Designing a minibinder against archease

The target was archease, a protein from Perkinsus olseni, and the binder was a helical miniprotein of 79 residues.

Target sequence: MSQEHFELPSDVNRERKWEYLDHPADVIIHAWGRDYKEALENSGEALTGYMTEITEVNPVLKEPFSLIPVAICITGWLHLIRNRYKFLEELLFLFYERDSFLTRCVRIERLDLKQGAIDAHVYGEHMDLSRHEQGTEIKAITLHGMEIDEGEDGGNRCDIHFLIDI

Starting binder sequence: MLSAEELIRLYDELAEYSLEVKAAGKEDPSLARYGDDLFYAVHRFGVGILDYLVDNPEVKEQGARLIEETAREIRRLLQ

A model of the two together, with the target as the first chain:
Amino acid sequence: MSQEHFELPSDVNRERKWEYLDHPADVIIHAWGRDYKEALENSGEALTGYMTEITEVNPVLKEPFSLIPVAICITGWLHLIRNRYKFLEELLFLFYERDSFLTRCVRIERLDLKQGAIDAHVYGEHMDLSRHEQGTEIKAITLHGMEIDEGEDGGNRCDIHFLIDI
Amino acid sequence: MLSAEELIRLYDELAEYSLEVKAAGKEDPSLARYGDDLFYAVHRFGVGILDYLVDNPEVKEQGARLIEETAREIRRLLQ
């Protein structure tokens, strides 16, 4: 709750690895990284980038961010879909329910795919309409068309696609 | 209750249809609210399925309720 002095992640200004793809009804976010952790971090930052100019969001607040682990009756990719959906929904929740908090970057410190646990920190600031452009509203993170490409054998890239309801 | 596979397949079909209606609503304002309402109901149906598949009784029960609530709304919208 209280602000404390903290060190920024050394890679807070890393190369943007996401794009927005056309869809007849909505928008597809395509995000990628060297592995699933980085792809997931970039997918979360892509939400902020759709709602405002992310380079104008200053990382002056640091907040812990966690997903509670759950066991899933069906294993495999459905487990990853739920985990990713909950991660993205929680980031969107910060904006709509936590005084318009804009996430400049999110850094995952623990990612346990078997348990579906994520421990991370978000870095950002509350939206200030005198400084931040108000872009398009994101109504929801959707499950339709949600894909994960875990990469090919020997690959060092992970790609995530998902549809956002605008 | 349908099996997990059957629920996921039904969700996928409903989601595809609801996106077609939503897209049509961008060209025909008389369909816009209907398309948005249908899409949102189908979305919540999908969330219900994800929660229903969790091996935790409280979460699973919440998922089952959401599936039932949204299935009724979807049927109403499709009449």
């Amino acid at each position: 709750m209280s602000q404390e002095h903290f060190e920024l992640p050394s890679d807070v200004n890393r190369e943007r690895k996401w794009e927005y793809l056309d869809h007849p009804a909505d928008v597809i976010i395509h995000a990628w990284g060297r592995d699933y952790k980085e792809a997931l971090e970039n997918s979360g930052e892509a939400l902020t980038g759709y709602m405002t100019e992310i380079t104008e969001v200053n990382p002056v607040l640091k907040e812990p961010f966690s997903l509670i682990p759950v066991a899933i009756c069906i294993t495999g990719w459905l487990h990853l879909i739920r985990n990713r959906y909950k991660f993205l929904e929680e980031l969107l929740f910060l904006f709509y329910e936590r005084d318009s908090f804009l996430t400049r970057c999110v850094r995952i410190e623990r990612l346990d795919l078997k348990q579906g646990a994520i421990d991370a920190h978000v870095y950002g600031e509350h939206m200030d309409l005198s400084r931040h452009e108000q872009g398009t509203e994101i109504k929801a993170i959707t499950l339709h068309g949600m894909e994960i490409d875990e990469g090919e054998d020997g690959g060092n890239r992970c790609d995530i696609h998902f549809l956002i309801d605008i | 209750m349908l099996s997990a596979e059957e629920l996921i397949r039904l969700y996928d079909e409903l989601a595809e249809y609801s996106l077609e209606v939503k897209a049509a609503g961008k060209e025909d304002p008389s369909l816009a609210r209907y398309g948005d309402d249908l899409f949102y109901a189908v979305h919540r149906f999908g969330v219900g399925i994800l929660d229903y598949l969790v091996d935790n009784p409280e979460v699973k029960e919440q998922g089952a309720r959401l599936i039932e609530e949204t299935a009724r709304e979807i049927r109403r919208l499709l009449q």

The target's site included a helical face running from Leu78 to Lys86, strands bearing Ile141, Leu163 and Asp165, and loops around Asp26, Cys73 and His144. All structures and binding outcomes here were computed, and none was measured. Mutations always refer to the binder, and each variant was built from and compared with the incumbent, the best design up to that point.

The first variant combined p.Lys22Arg and p.Gly46Ala. Lys22, in helix 1, had formed salt bridges with target Asp26 and Asp165, while Gly46, in helix 2, had grazed target Leu143. With these mutations, predicted binding went down. Arg22 kept both bridges and Ala46 rested against Leu143, but binder Lys26 lost a hydrogen bond to the backbone of target Ala25. Neither mutation could be blamed individually.

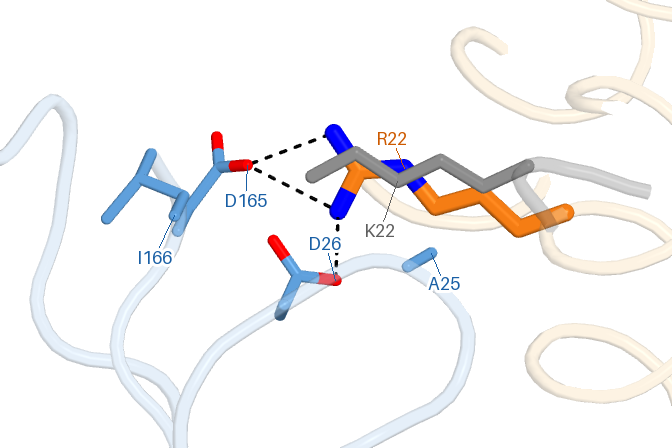
The p.Lys22Arg mutation near target Ala25, Asp26 and Asp165, with the old side chain gray, the new one orange and target residues blue. Only one of the repeated predictions is pictured each time, with dashes for its possible hydrogen bonds; a bond that most other predictions lack is treated as absent in the text.

Next came p.Asp36Tyr with p.Phe39Leu, both in helix 2. Asp36 had brushed target Lys139, and Phe39 had lain against target Thr142 and Asp165. This variant was predicted to be a worse binder than the incumbent. It could not be placed reliably on the target, so its contacts offered no explanation.

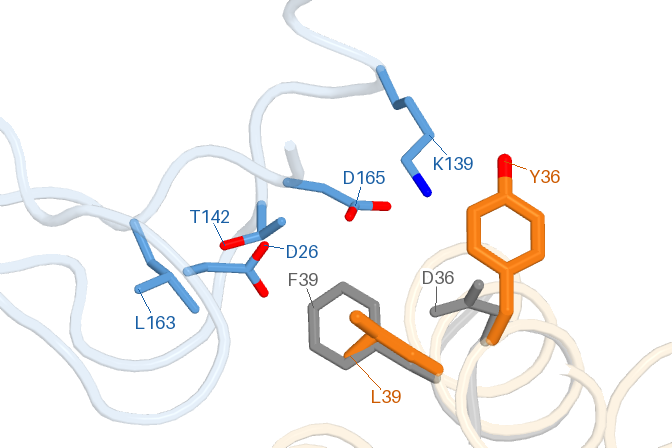
The p.Asp36Tyr and p.Phe39Leu variant overlaid on the earlier pose, near target Lys139, Thr142 and Asp165.

The p.Ala23Trp mutation enlarged a helix 1 residue that had touched target Pro24 and Ala25. For predicted binding, it was harmful. Trp23 kept both contacts and added a hydrogen bond to the Pro24 backbone, so the contacts did not explain the decline.

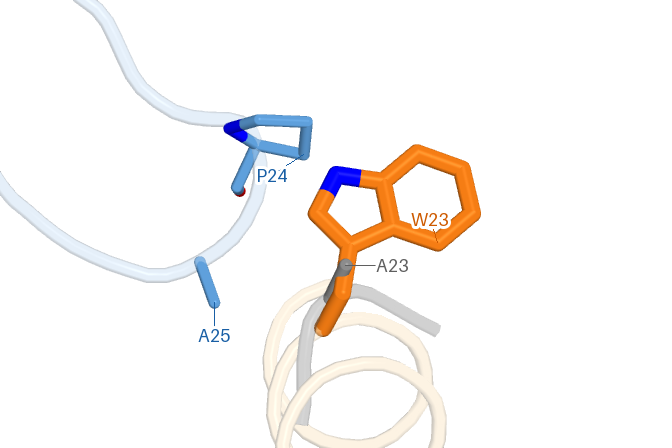
The p.Ala23Trp mutation beside target Pro24 and Ala25.

In helix 2, p.His43Arg was paired with p.Asp51Glu. His43 had leaned on target Tyr85, and Asp51 had formed salt bridges with target Arg82 and Lys86. The computed verdict was strongly unfavorable. No dependable binding pose emerged. Both new side chains were longer and may have fitted poorly, but their effects were not separated.

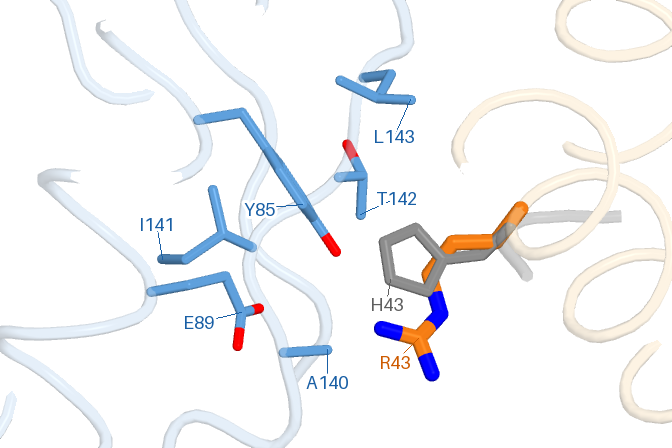
The p.His43Arg mutation near target Tyr85, Ile141, Thr142 and Leu143.

Another variant joined p.Lys22Arg, at the bridges to target Asp26 and Asp165, with p.Val47Trp, where the helix 2 valine had touched target Tyr85. Together they loosened predicted binding. Arg22 kept its bridges and Trp47 hydrogen-bonded to Tyr85, but binder Asp51 lost its bridge to target Lys86. The bulky indole may have disturbed that neighboring pair, although Arg22 could also have contributed.

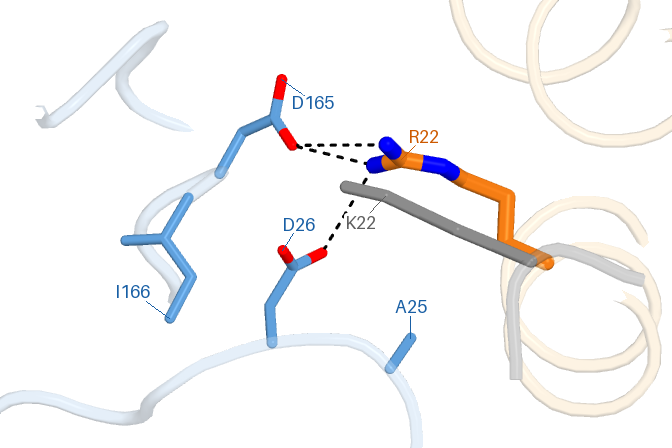
The p.Lys22Arg mutation beside target Asp26 and Asp165.

The p.Lys22Glu mutation reversed the charge facing the same target aspartates, and came with p.Val59Ala, at a helix 3 residue that had only skimmed target Arg82. Predicted binding fell. Glu22 put a negative charge near Asp26 and Asp165, Ala59 made no lasting contact, and binder Asp51 lost both salt bridges. Repulsion was a plausible cause, though it was not tested alone.

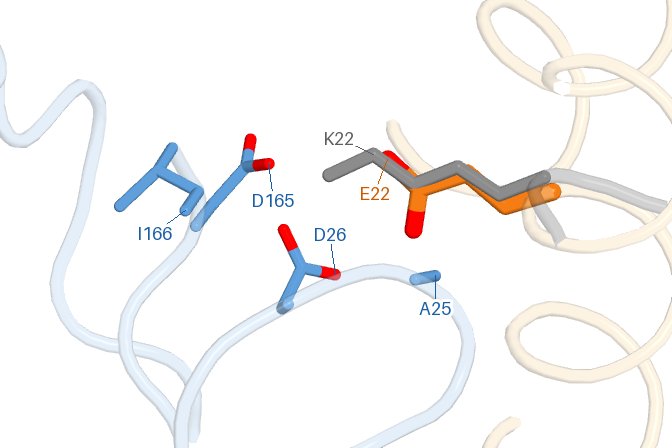
The p.Lys22Glu mutation facing target Asp26 and Asp165.

In helix 1, p.Ala15Lys replaced an alanine resting against target His144. The variant was predicted to bind about as well as the incumbent. Lys15 still touched His144, and gains and losses elsewhere may have balanced. The position apparently had room for a long, flexible side chain.

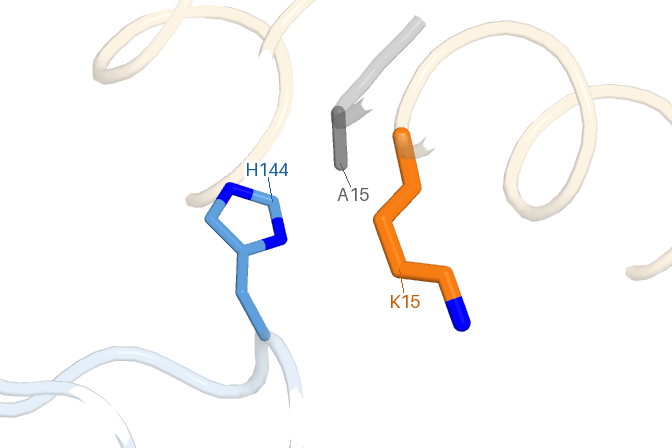
The p.Ala15Lys mutation beside target His144.

The p.Tyr11Leu mutation replaced a helix 1 tyrosine that had contacted target Leu143 and hydrogen-bonded to the backbone of target His144. It was detrimental to predicted binding. Leu11 lost both interactions and only just reached target Leu78, and the binder shifted. Leucine has neither tyrosine's reach nor its hydroxyl, which probably helped hold the helix in place.

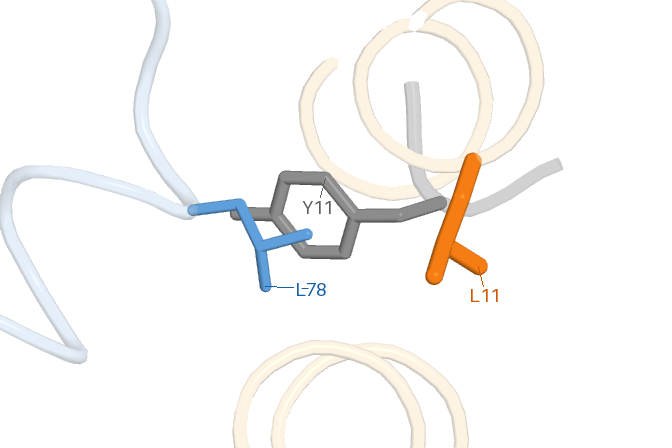
The p.Tyr11Leu mutation near target Leu78, with the old binder overlaid on the new pose.

Then p.Ala15Ser was combined with p.Leu50Tyr. Ala15 had touched target His144, and Leu50, in helix 2, had touched target Arg82 and Leu143. The computed verdict was strongly favorable, and this variant became the incumbent. Ser15 hydrogen-bonded to His144, while Tyr50 kept the leucine's partners and also reached target Leu78 and Ile81. The ring plausibly covered this largely hydrophobic patch more fully, although the two mutations shared the credit.

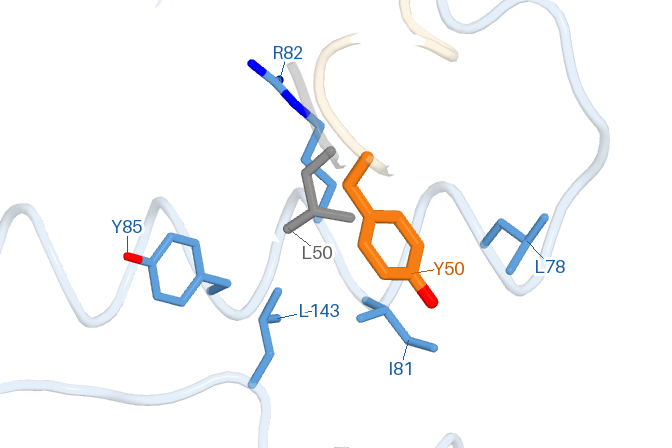
The p.Leu50Tyr mutation among target Leu78, Ile81, Arg82 and Leu143.

The p.Leu19Asp mutation altered a helix 1 leucine nestled against target His23, His144 and Leu163. It greatly weakened predicted binding. Asp19 stayed by His23 and hydrogen-bonded to His144, but lost Leu163. One hydrogen bond probably could not repay the cost of stripping water from a carboxylate and giving up hydrophobic contact.

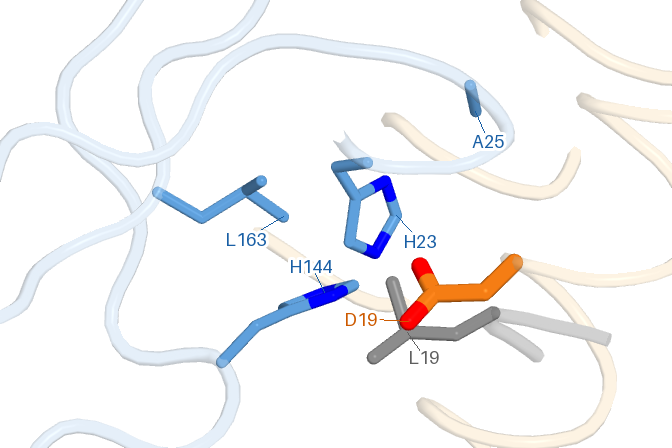
The p.Leu19Asp mutation near target His23, His144 and Leu163.

Next, p.Ser15Ala reverted the serine bonded to target His144, while p.His43Asn replaced the histidine lying against target Tyr85. Predicted binding went up, and both mutations were carried forward. Asn43 touched target Thr142 and hydrogen-bonded to the backbone of Ile141 and Leu143, a role that suits an amide able to both donate and accept. Ala15 again rested on His144, and binder Asp12 gained a hydrogen bond to that histidine. The mutations were not separated, but Ser15 had proved dispensable in this setting.

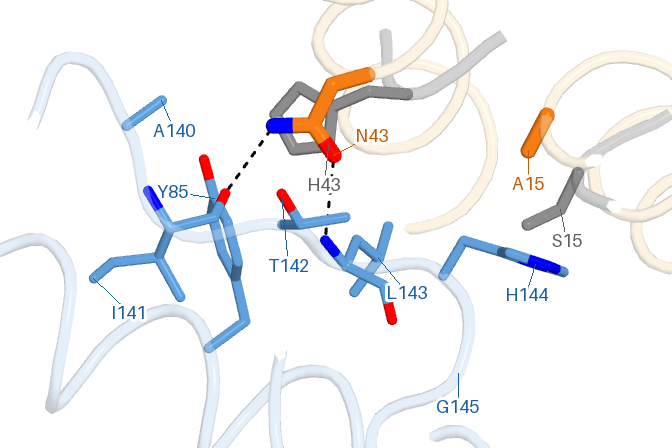
The p.His43Asn and p.Ser15Ala mutations near target Ile141, Thr142, Leu143 and His144.

In the loop after helix 2, p.Val54Thr changed a valine touching target Val70, Ile72 and Arg82. The variant was modelled as roughly equal to the incumbent and was not kept. Thr54 retained only the Arg82 contact, but its valine-like size and branching may have made it tolerable.

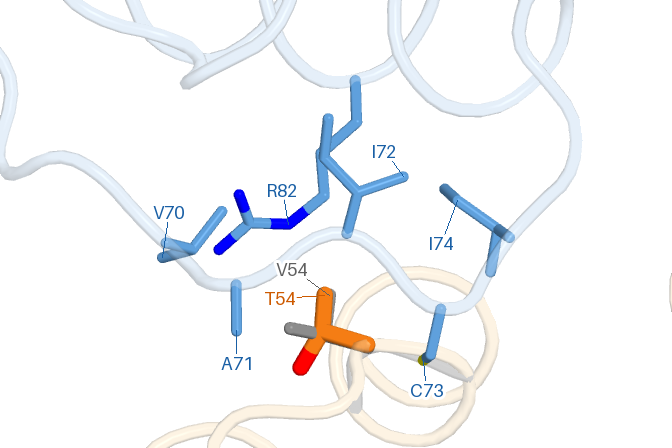
The p.Val54Thr mutation near target Val70, Ile72 and Arg82.

The p.Phe39Tyr mutation added a hydroxyl to the ring lying against target Thr142 and Asp165. For predicted binding it was beneficial, and it entered the incumbent. Tyr39 kept both contacts and hydrogen-bonded to Thr142. The gain likely came from adding a polar interaction while preserving the ring's fit.

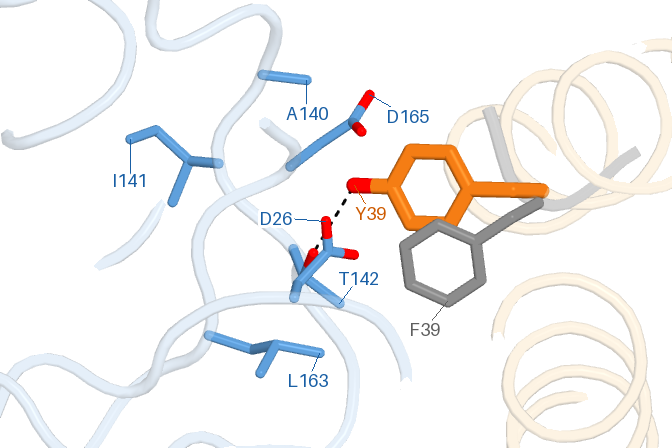
The p.Phe39Tyr mutation beside target Thr142 and Asp165.

That tyrosine, with its bond to target Thr142, was then replaced by p.Tyr39Trp, alongside p.Val54Ile at the valine touching target Val70 and Arg82. The computed verdict was very unfavorable. Trp39 kept its neighbors and reached target Ala140 but lost the hydrogen bond, while Ile54 kept the valine's partners. The missing bond or extra bulk at either position could have been responsible.

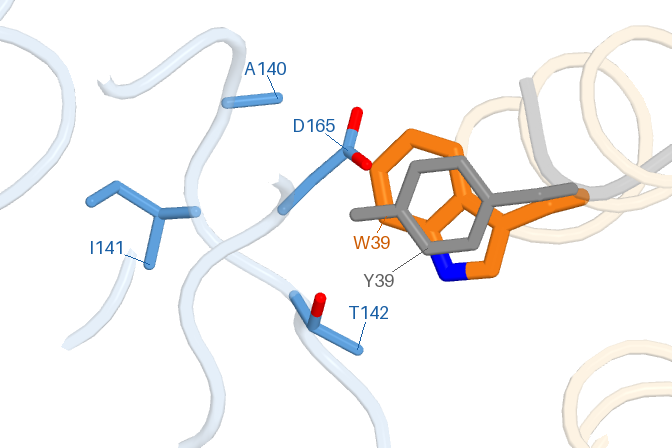
The p.Tyr39Trp mutation near target Ala140, Thr142 and Asp165.

The p.Tyr50Arg mutation replaced the ring set among target Leu78, Ile81, Arg82 and Leu143. It loosened predicted binding sharply. The binder's placement became uncertain. A positive charge was probably ill suited to a hydrophobic patch bordered by another arginine.

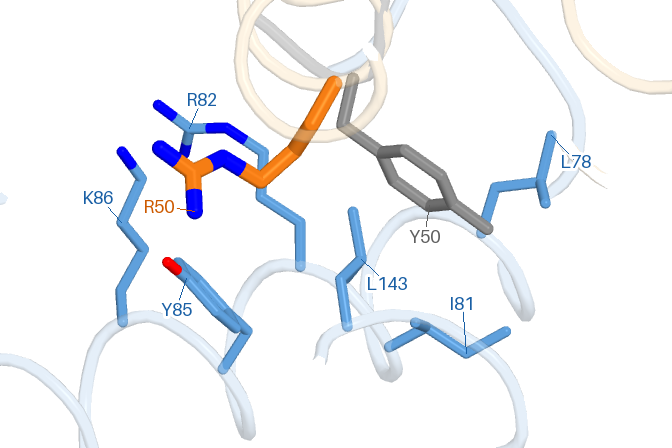
The p.Tyr50Arg variant overlaid on the earlier pose, near target Leu78, Ile81, Arg82 and Leu143.

The p.Val54Gln mutation again changed the loop residue touching target Val70 and Arg82. Predicted binding dropped steeply. Gln54 kept both partners, so the contacts explained little. Since threonine had been tolerated, length or shape seemed a likelier problem than polarity alone.

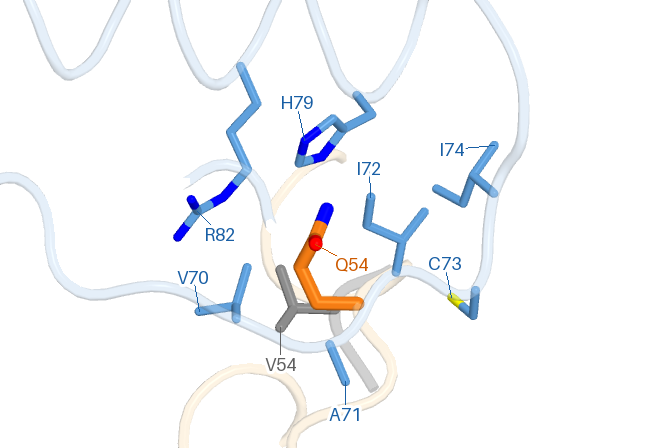
The p.Val54Gln mutation near target Val70 and Arg82.

Then p.Lys22Tyr was paired with p.Asp55Met. Lys22 had bridged target Asp26 and Asp165, and Asp55, in the loop, had touched target Ala71 and shared a backbone hydrogen bond with it. The variant was predicted to bind far worse than the incumbent. Tyr22 offered a hydrogen bond to Asp165 in place of two salt bridges, and Met55 touched Ala71 without the backbone bond. Either loss might have mattered.

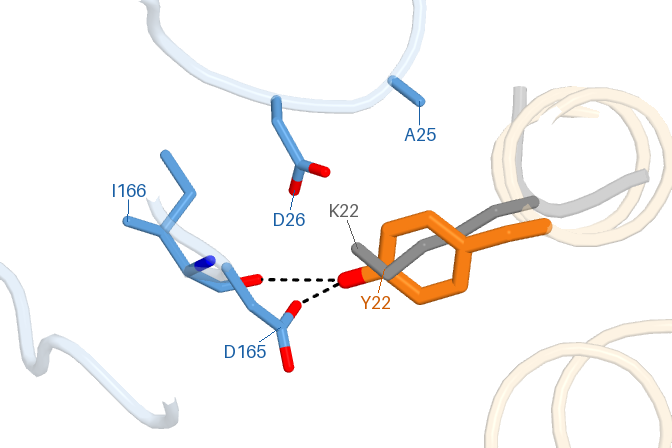
The p.Lys22Tyr mutation beside target Ala25, Asp26 and Asp165.

The p.Asp55Met mutation, at the backbone link to target Ala71, was also combined with p.Glu16Ser, at a helix 1 glutamate hydrogen-bonded to target His144. The pair was very harmful to predicted binding. Ser16 scarcely reached His144, and Met55 lay against target Cys73, again without the backbone bond. This repeated loss suggested that the side chain at 55 influenced the loop's shape, although the methionine was never tested alone.

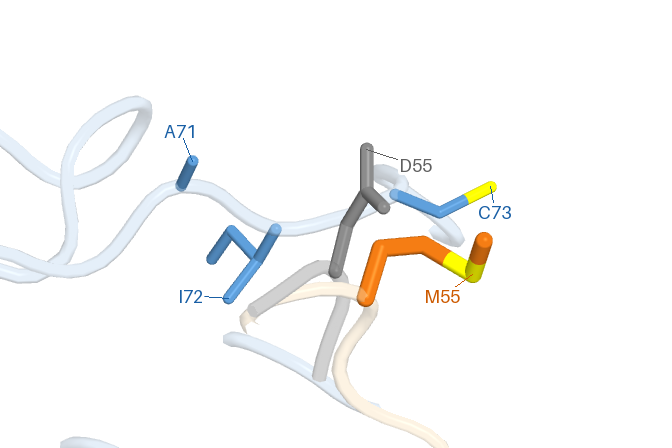
The p.Asp55Met mutation near target Ala71 and Cys73.

The best design overall carried p.Phe39Tyr, p.His43Asn and p.Leu50Tyr. It was predicted to bind far better than the starting design, with a confidently modelled interface.

Final binder sequence: MLSAEELIRLYDELAEYSLEVKAAGKEDPSLARYGDDLYYAVNRFGVGIYDYLVDNPEVKEQGARLIEETAREIRRLLQ

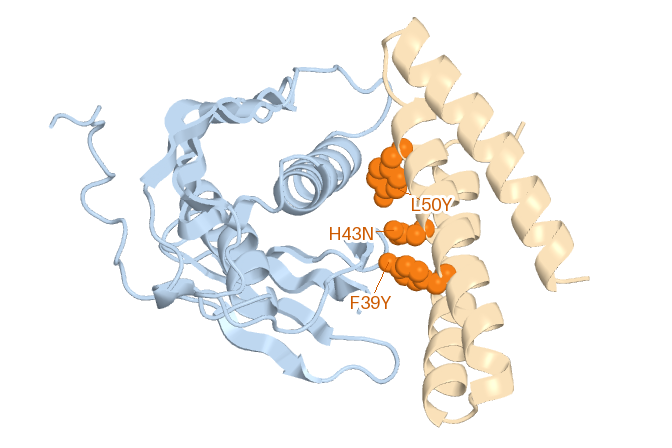
The final complex, with the target pale blue, the binder pale orange and the side chains that differ from the start as orange spheres.

On helix 2 of the binder, the predictions favored tyrosine at 50 over the target's hydrophobic patch, tyrosine at 39 bonded to target Thr142, and asparagine at 43 against the target backbone at Ile141 and Leu143. On helix 1, they favored tyrosine at 11 beside target Leu143 and His144, hydrophobic leucine at 19 and small alanine at 23, while 15 was permissive. The loop did best with a compact, branched residue at 54.

The best model also kept binder Lys22 facing the target's aspartates, Asp51 facing its Arg82 and Lys86, Glu16 bonded to its His144, and Asp55 linked to its Ala71 backbone, although these were only changed in paired mutations. The predictions argued against aspartate at 19, arginine at 50, tryptophan at 23, glutamine at 54 and loss of the tyrosine at 11. Less certainly, they discouraged a negative charge at 22, methionine at 55 and tryptophan at 39 or 47.